Client: The target is a DUF4440 domain-containing protein, and the binder is a nanobody.

Target sequence: MNNDSTVIKELEAQRYLAMRQGDLPAFERLSHPQLTYVHSNGVQDSLSSYLSKCRDGLYVYHRIDHLIHQVRCSGDTALVFGEMSADITSHGVAKTIHNRTLTVWVKAGLQWQFFAYHPTPMAKPSAL

Starting nanobody: QVQLVESGGGSVQAGGSLRLSCAASGNVGIINAIGWFRQAPGKEREGVAALDTVLLKAYYADSVKGRFTVSLDNAKNTVYLQMNSLKPEDTALYYCAAARRSVSSSFRDEKLYDYWGQGTQVTVSA

Modelled complex:
């Protein structure tokens, strides 16, 4: 697909918007059922455990900014290399996070689906 | 190859509703959009709605906006056209078509669509 990178950038933006708005149905619709979500402290969630913790108020995003550095598309797989910065409440603790990010999208059926997320903490974002 | 099968056509009185289905099979991973077209007797075929299935963005012709809705069931590789408040002028043979590219504001351009269904008849009586 000649415009896959453009599509993936839009989907990445929709994912972050869903997280910021607490729009869990939208996040779920974007996600592969076997999603692996790693947090910057090393904790790993499945799609179901991530959604459950969001419903319980354990993950709340008050602000999210993101920057895409590169999208690499190969067949039915896309890798998004970037950065994000957010003000969050996690398990009742307010904090600001800054991460270098890898996001993986896979095309399954008619839809690209969010498949994996792996951040690396930064002291501060380079351009955010 | 991709195959498309429409279903859900039929007869209804004005003001009624119908839901059409477009089920895709074969190499469906290459599909980026599903469009709905219709051809009334004696008229040119026209695009009425489309869904960009990868971005989940819907497009509608002005004549159907607010009455027709497209949606996706990705588990079934199926796009639906919900048609409400039907009018006699909606009577036509309805086709679904699949594009390997984004269609956006050009969703009505038949040249963007690589695969076509056989059509399903919708008849709206006064």

How does this design sit on the target?

Consultant: All the structures and binding effects I describe are computed, and none is measured. Numbering runs sequentially along each chain, without an antibody scheme.

The nanobody grips the target's Gly109–Leu110 loop, its flanking strands and a nearby helix. In CDR1, Val28 rests on target Gly109, while Asn32 and the backbones of Gly29 and Ile31 hydrogen-bond to target Lys107. Binder Ile31, Thr53 and Leu72 gather around target Leu110, and framework Asn74 bonds to the backbone of target Ala108, Leu110 and Gln111. On the helix side, CDR2 residues Val54 and Leu55 cover target Val7, and binder Lys57 forms a salt bridge with target Glu10.

This design is our initial template, meaning the best so far, on which each round builds.

Client: What happens with p.Thr53Ile and p.Arg101Tyr?

Consultant: Predicted binding is weaker. Thr53 in CDR2 lies against target Leu110 and hydrogen-bonds to its backbone, whereas Arg101 in CDR3 has no steady partner. The variant has no reliable pose. Losing the threonine hydroxyl may matter, but the two effects cannot be separated.

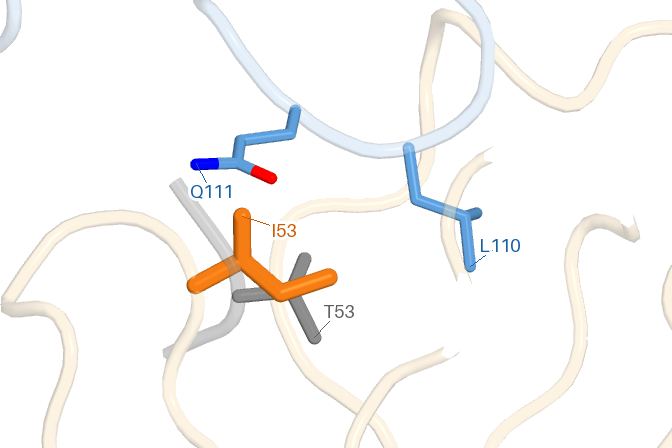
The substitution p.Thr53Ile beside target Leu110 and Gln111, with the old side chain gray, the new one orange and target residues blue. These views use one predicted model apiece and draw its polar contacts as dashes; the discussion ignores those that don't recur across predictions.

Client: And p.Gly29Gln, p.Ile30Val and p.Thr53Ile together?

Consultant: That combination ranks lower. In the template, Gly29 bonds to target Lys107, Ile30 grazes it, and Thr53 holds target Leu110. The variant cannot be placed with confidence, and no single substitution can be blamed.

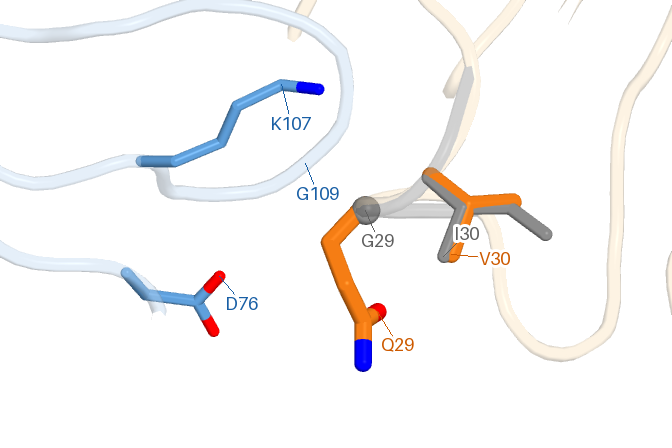
The substitutions p.Gly29Gln and p.Ile30Val, overlaid on the earlier pose near target Asp76, Lys107 and Gly109.

Client: What about p.Arg101Trp with p.Ser102Gln in CDR3?

Consultant: The pair is predicted to impair binding. Binder Arg101 has no stable contact and Ser102 only brushes target Asn3, so the old contacts do not explain why the pose becomes uncertain.

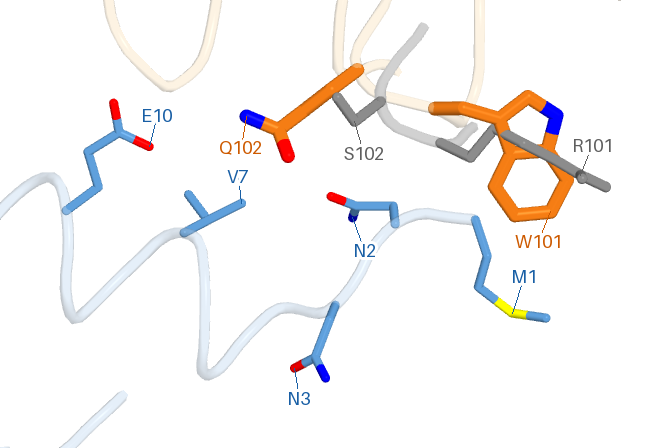
The substitutions p.Arg101Trp and p.Ser102Gln near target Asn3, Val7 and Glu10.

Client: How do p.Ile30Phe, p.Asn32Leu and p.Leu55Met fare?

Consultant: They are computed to be unfavorable, and no dependable pose emerges. Leucine cannot reproduce the hydrogen bond from Asn32 to target Lys107, and methionine replaces a branched side chain lying on target Val7 and Glu10. Either could contribute, as could the added bulk at binder position 30.

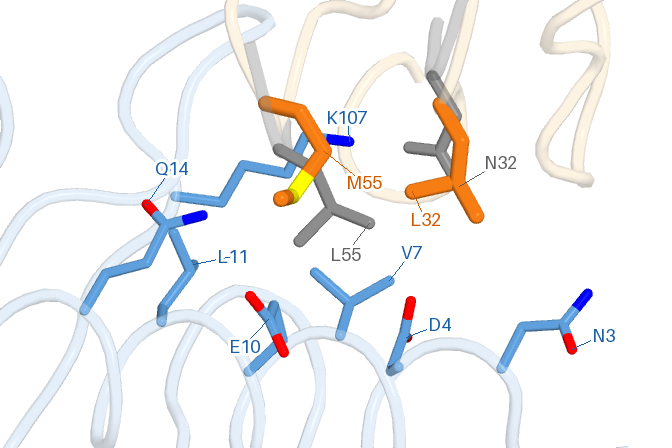
The substitutions p.Leu55Met and p.Asn32Leu near target Val7, Glu10, Gln14 and Lys107.

Client: What does p.Thr53Asn do alone?

Consultant: It is predicted to be damaging, leaving the pose unresolved. Asparagine can hydrogen-bond too, so polarity alone seems insufficient. Threonine probably suits target Leu110 by combining a hydroxyl for its backbone with a compact shape for packing.

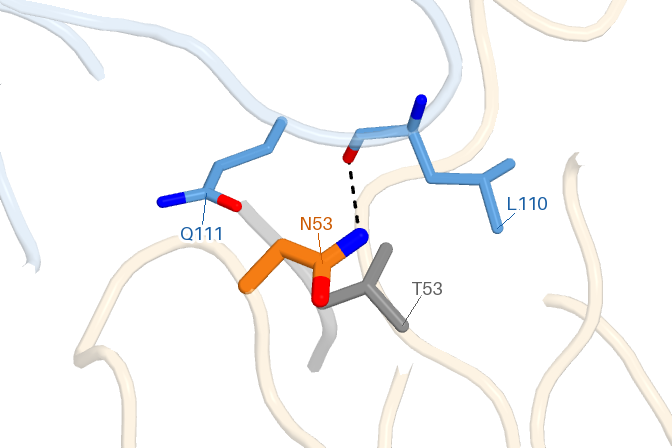
The substitution p.Thr53Asn beside target Leu110 and Gln111.

Client: And p.Ile31Leu in CDR1?

Consultant: It is predicted to be tolerated, ranking about level. Leucine keeps the backbone bond to target Lys107 and the hydrophobic contact with target Leu110, although binder Val54 no longer rests on Lys107. The template retains isoleucine.

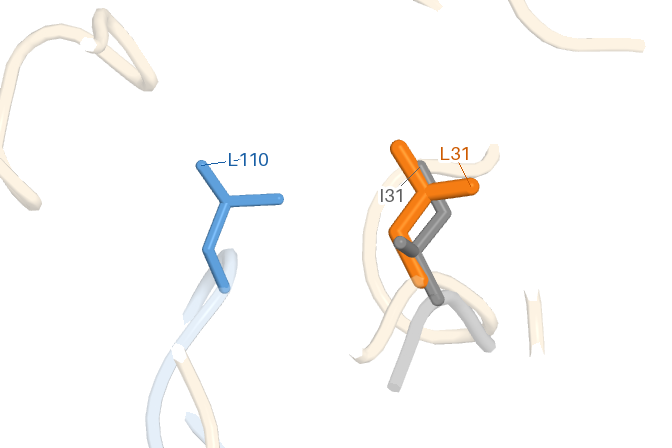
The substitution p.Ile31Leu beside target Leu110.

Client: What comes of p.Arg101Leu?

Consultant: Predicted binding is weaker, with no trustworthy pose. The arginine has no steady contact to lose, so the contacts offer no explanation. Perhaps hydrophobic side chains suit this CDR3 position poorly.

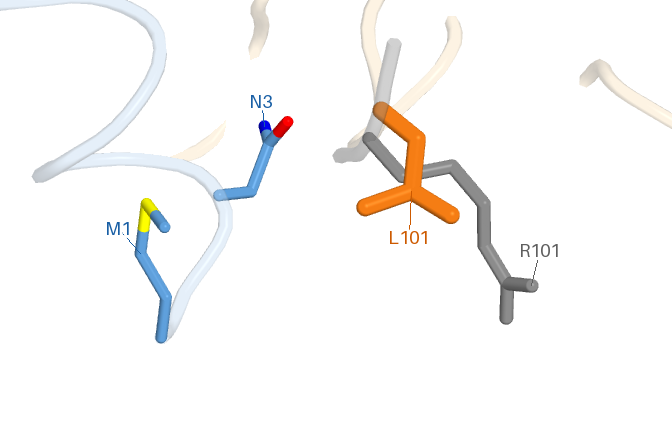
The substitution p.Arg101Leu near target Met1 and Asn3.

Client: How does p.Val28Ile compare?

Consultant: It ranks about the same. The larger side chain reaches target Leu110 as well as Gly109, but binder Val54 loses its contact with target Lys107, and binder Leu55 its backbone bond to target Gln14. The starting design remains the template.

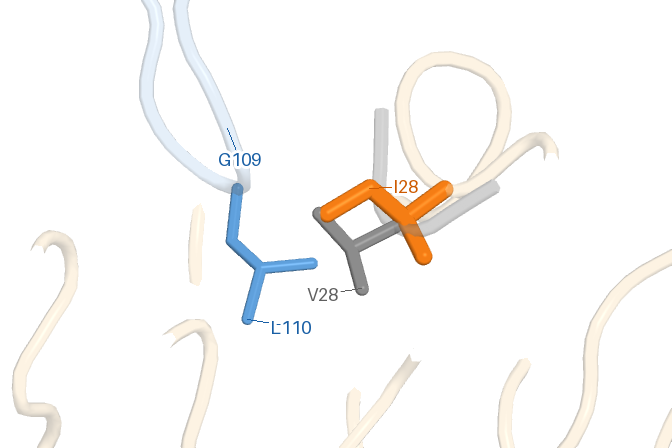
The substitution p.Val28Ile beside target Gly109 and Leu110.

Client: What about p.Leu56Arg in CDR2?

Consultant: It is predicted to improve binding and enters the template. Leucine only skims target Gln111, whereas arginine lies against target Leu30 and Gln111 and hydrogen-bonds to the backbones of target Arg29 and Trp112. Its length and donor-rich tip probably let it reach carbonyls that leucine cannot use. Meanwhile, binder Asn74 trades its bond to target Gln111 for packing, and binder Val54 loses its contact with target Lys107.

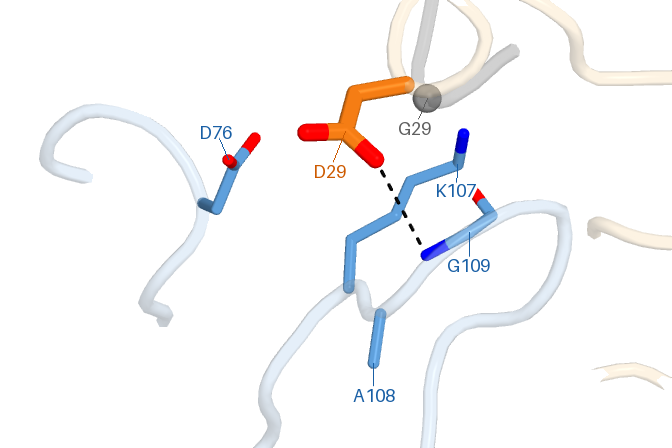
The substitution p.Gly29Asp near target Asp76, Lys107, Ala108 and Gly109.

Client: Where does p.Gly29Asp fit in?

Consultant: That round comes just before p.Leu56Arg, and it ranks lower than its template, the starting design. Glycine bonds through its backbone to target Lys107, whereas the aspartate variant has no reliable pose. Of these two rounds, only p.Leu56Arg is carried forward.

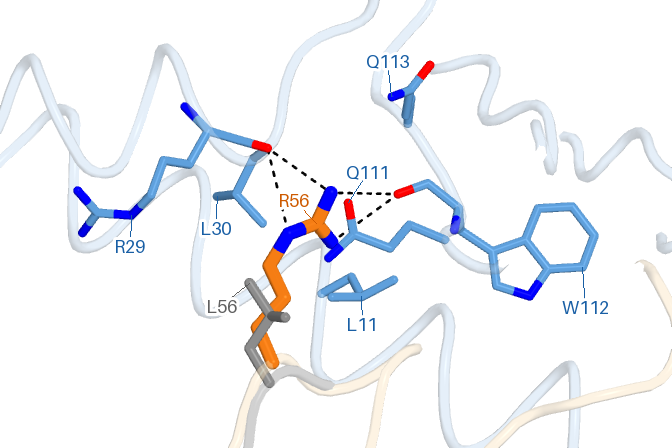
The substitution p.Leu56Arg among target Arg29, Leu30, Gln111 and Trp112.

Client: With Arg56 in place, what does p.Gly29Phe do?

Consultant: It is computed to be unfavorable. The backbone bond to target Lys107 survives, but neighboring binder Val28 comes off target Leu110. Every variant replacing this glycine ranks lower, suggesting that CDR1 prefers having no side chain here.

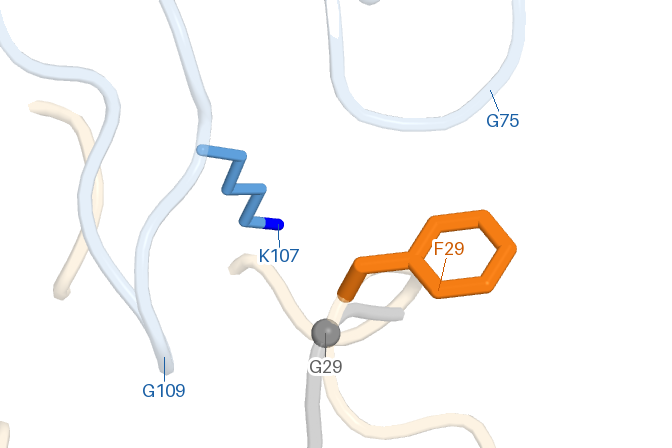
The substitution p.Gly29Phe near target Gly75, Lys107 and Gly109.

Client: And p.Val28Asn, p.Asn32Arg and p.Arg56Gln?

Consultant: Predicted binding is weaker, and the nanobody sits differently. Binder Asn28 hardly reaches target Leu110, Arg32 lies on target Gln111 instead of bonding to Lys107, and Gln56 keeps none of the arginine's steady contacts. The loss cannot be assigned to any one substitution.

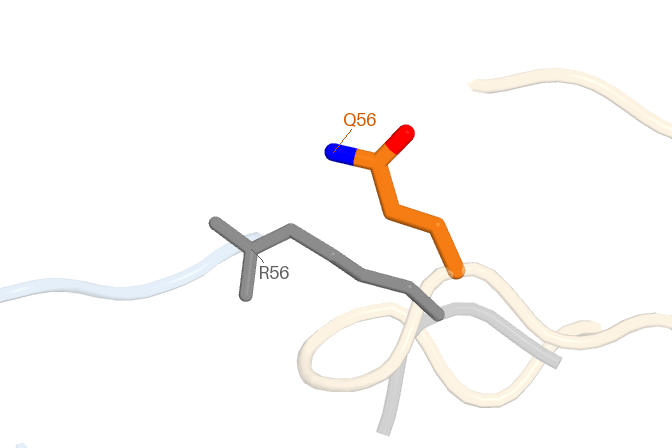
The substitution p.Arg56Gln, with the old binder overlaid on the new pose and no target residue near enough to draw.

Client: How does p.Val28Ile fare on the current template?

Consultant: Predicted binding is essentially unchanged. Valine here contacts target Leu110, and isoleucine adds target Gly109 without evident benefit. Val28 stays.

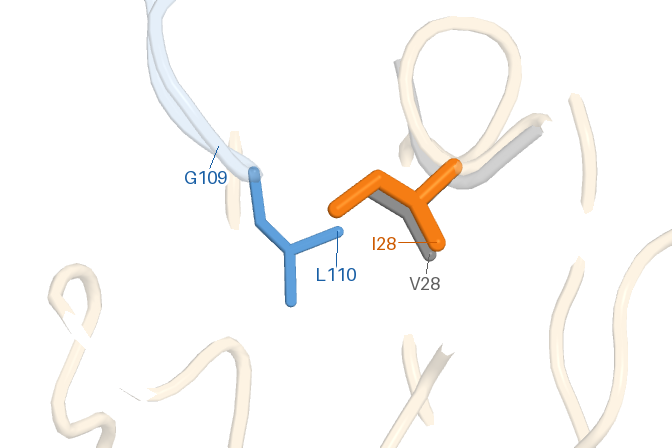
The substitution p.Val28Ile with target Gly109 and Leu110.

Client: What happens with p.Asn32Lys?

Consultant: It is predicted to be severely damaging. Asparagine hydrogen-bonds to target Lys107, while the lysine variant finds no convincing pose. Repulsion between two positive side chains is a likely cause.

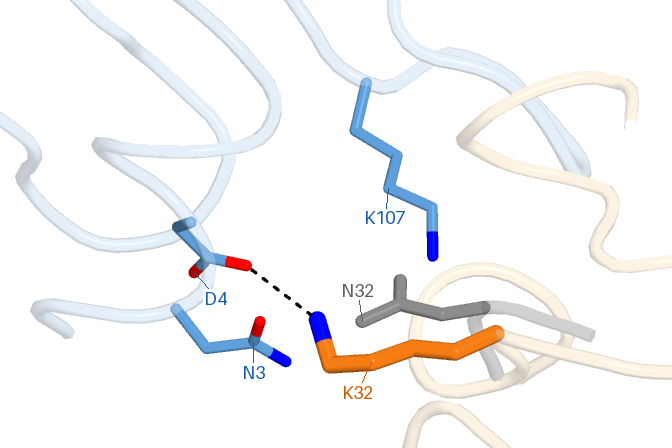
The substitution p.Asn32Lys near target Asn3, Asp4 and Lys107.

Client: What about p.Val54Ala with p.Ser102Ile?

Consultant: The pair is predicted to be advantageous, and both join the template. Valine packs against target Val7 and Trp112, whereas alanine only grazes these and target Leu11 and Leu110. Binder Ile102, like serine, just brushes target Asn3 and Val7. Binder Asn74 regains its bond to the backbone of target Gln111. The nanobody may settle more comfortably, but the contacts do not clearly explain the gain or show which substitution supplies it.

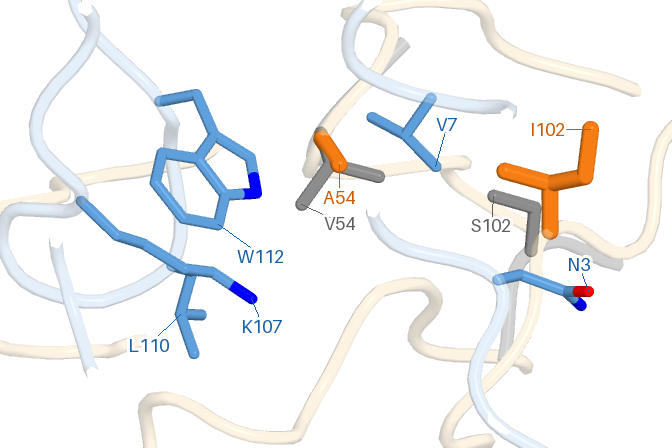
The substitutions p.Val54Ala and p.Ser102Ile near target Asn3, Val7, Leu110 and Trp112.

Client: And p.Asn32Asp?

Consultant: Predicted binding is stronger, so it is carried forward. The hydrogen bond to target Lys107 becomes a salt bridge, and a hydrogen bond to target Asn3 appears. These gains apparently outweigh the nearby negative charge of target Asp4 and two losses: binder Val28's contact with target Leu110, and binder Asn74's bond to target Gln111. Charge pairing also fits the lower rank of the lysine and arginine variants here.

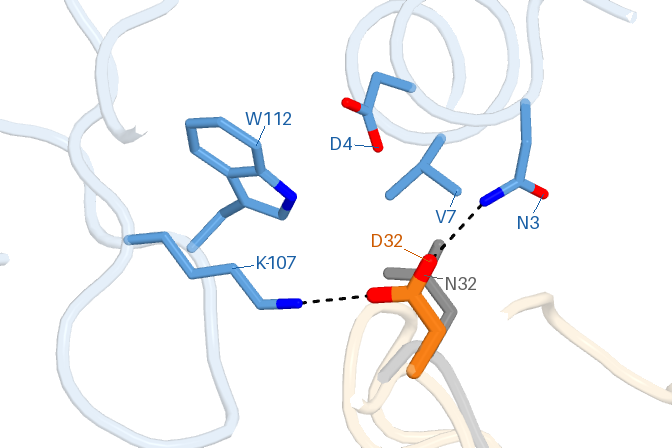
The substitution p.Asn32Asp near target Asn3, Asp4 and Lys107.

Client: How do p.Ile30Lys, p.Leu55Ile and p.Arg101Glu fare?

Consultant: Together they rank far higher and form the new template. Binder Lys30 still only grazes target Lys107, and Ile55 keeps leucine's packing on target Val7 and Glu10 and its backbone bond to Gln14. Binder Glu101 settles against target Asn3, which arginine merely brushes, and binder Arg56 gains a hydrogen bond to target Gln111. These modest differences do not fully explain so large a gain, and no substitution can take sole credit.

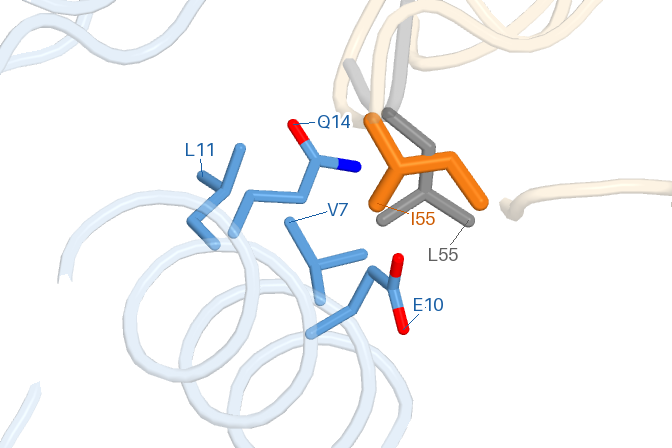
The substitution p.Leu55Ile beside target Val7, Glu10, Leu11 and Gln14.

Client: What does p.Ala54Trp do?

Consultant: Predicted binding is far weaker. Alanine sits against target Val7 in the template, and the tryptophan variant cannot be placed reliably. Its double ring is probably too large for a space that accepts alanine or valine.

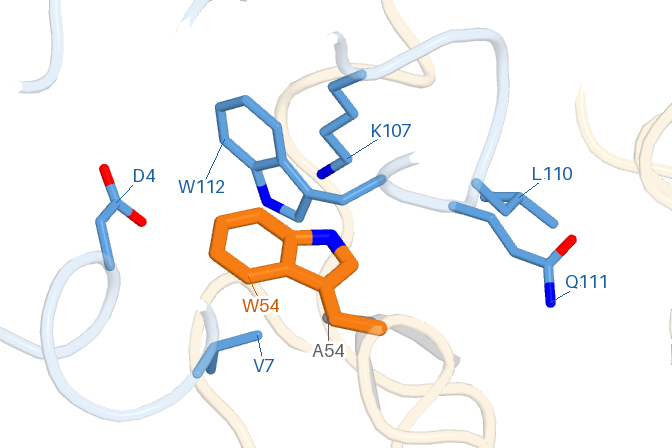
The substitution p.Ala54Trp among target Val7, Lys107, Leu110 and Trp112.

Client: Which design ranks highest overall?

Consultant: The one carrying p.Ile30Lys, p.Asn32Asp, p.Val54Ala, p.Leu55Ile, p.Leu56Arg, p.Arg101Glu and p.Ser102Ile. Its predicted binding is far stronger than the starting design's, and its interface is modelled with confidence.

Its sequence: QVQLVESGGGSVQAGGSLRLSCAASGNVGKIDAIGWFRQAPGKEREGVAALDTAIRKAYYADSVKGRFTVSLDNAKNTVYLQMNSLKPEDTALYYCAAAREIVSSSFRDEKLYDYWGQGTQVTVSA

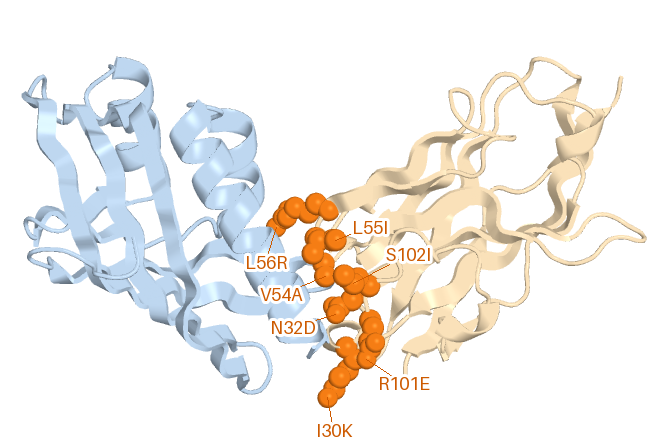
The whole final complex, with the target pale blue, the binder pale orange and side chains that differ from the start as orange spheres.

Client: So what does this target want from a binder?

Consultant: The predictions favor a close grip on the target's loop. Binder Ile31, Thr53 and Leu72 pack around target Leu110, while Thr53 and Asn74 bond to the target backbone. Leucine is tolerated at binder position 31, and isoleucine at 28. Target Lys107 is best served by backbone bonds from binder Gly29 and Ile31 and a negative charge at position 32.

In CDR2, they favor a small residue at 54 and a branched hydrophobic one at 55, both against target Val7. Arginine at 56 reaches the backbones of target Arg29 and Trp112, and binder Lys57, which is never varied, pairs with target Glu10. Binder Lys30, Glu101 and Ile102 are supported only as parts of combinations.

On the binder, the predictions argue against replacing Gly29 or Thr53, against hydrophobic or aromatic residues at 101, and most strongly against lysine at 32 or tryptophan at 54.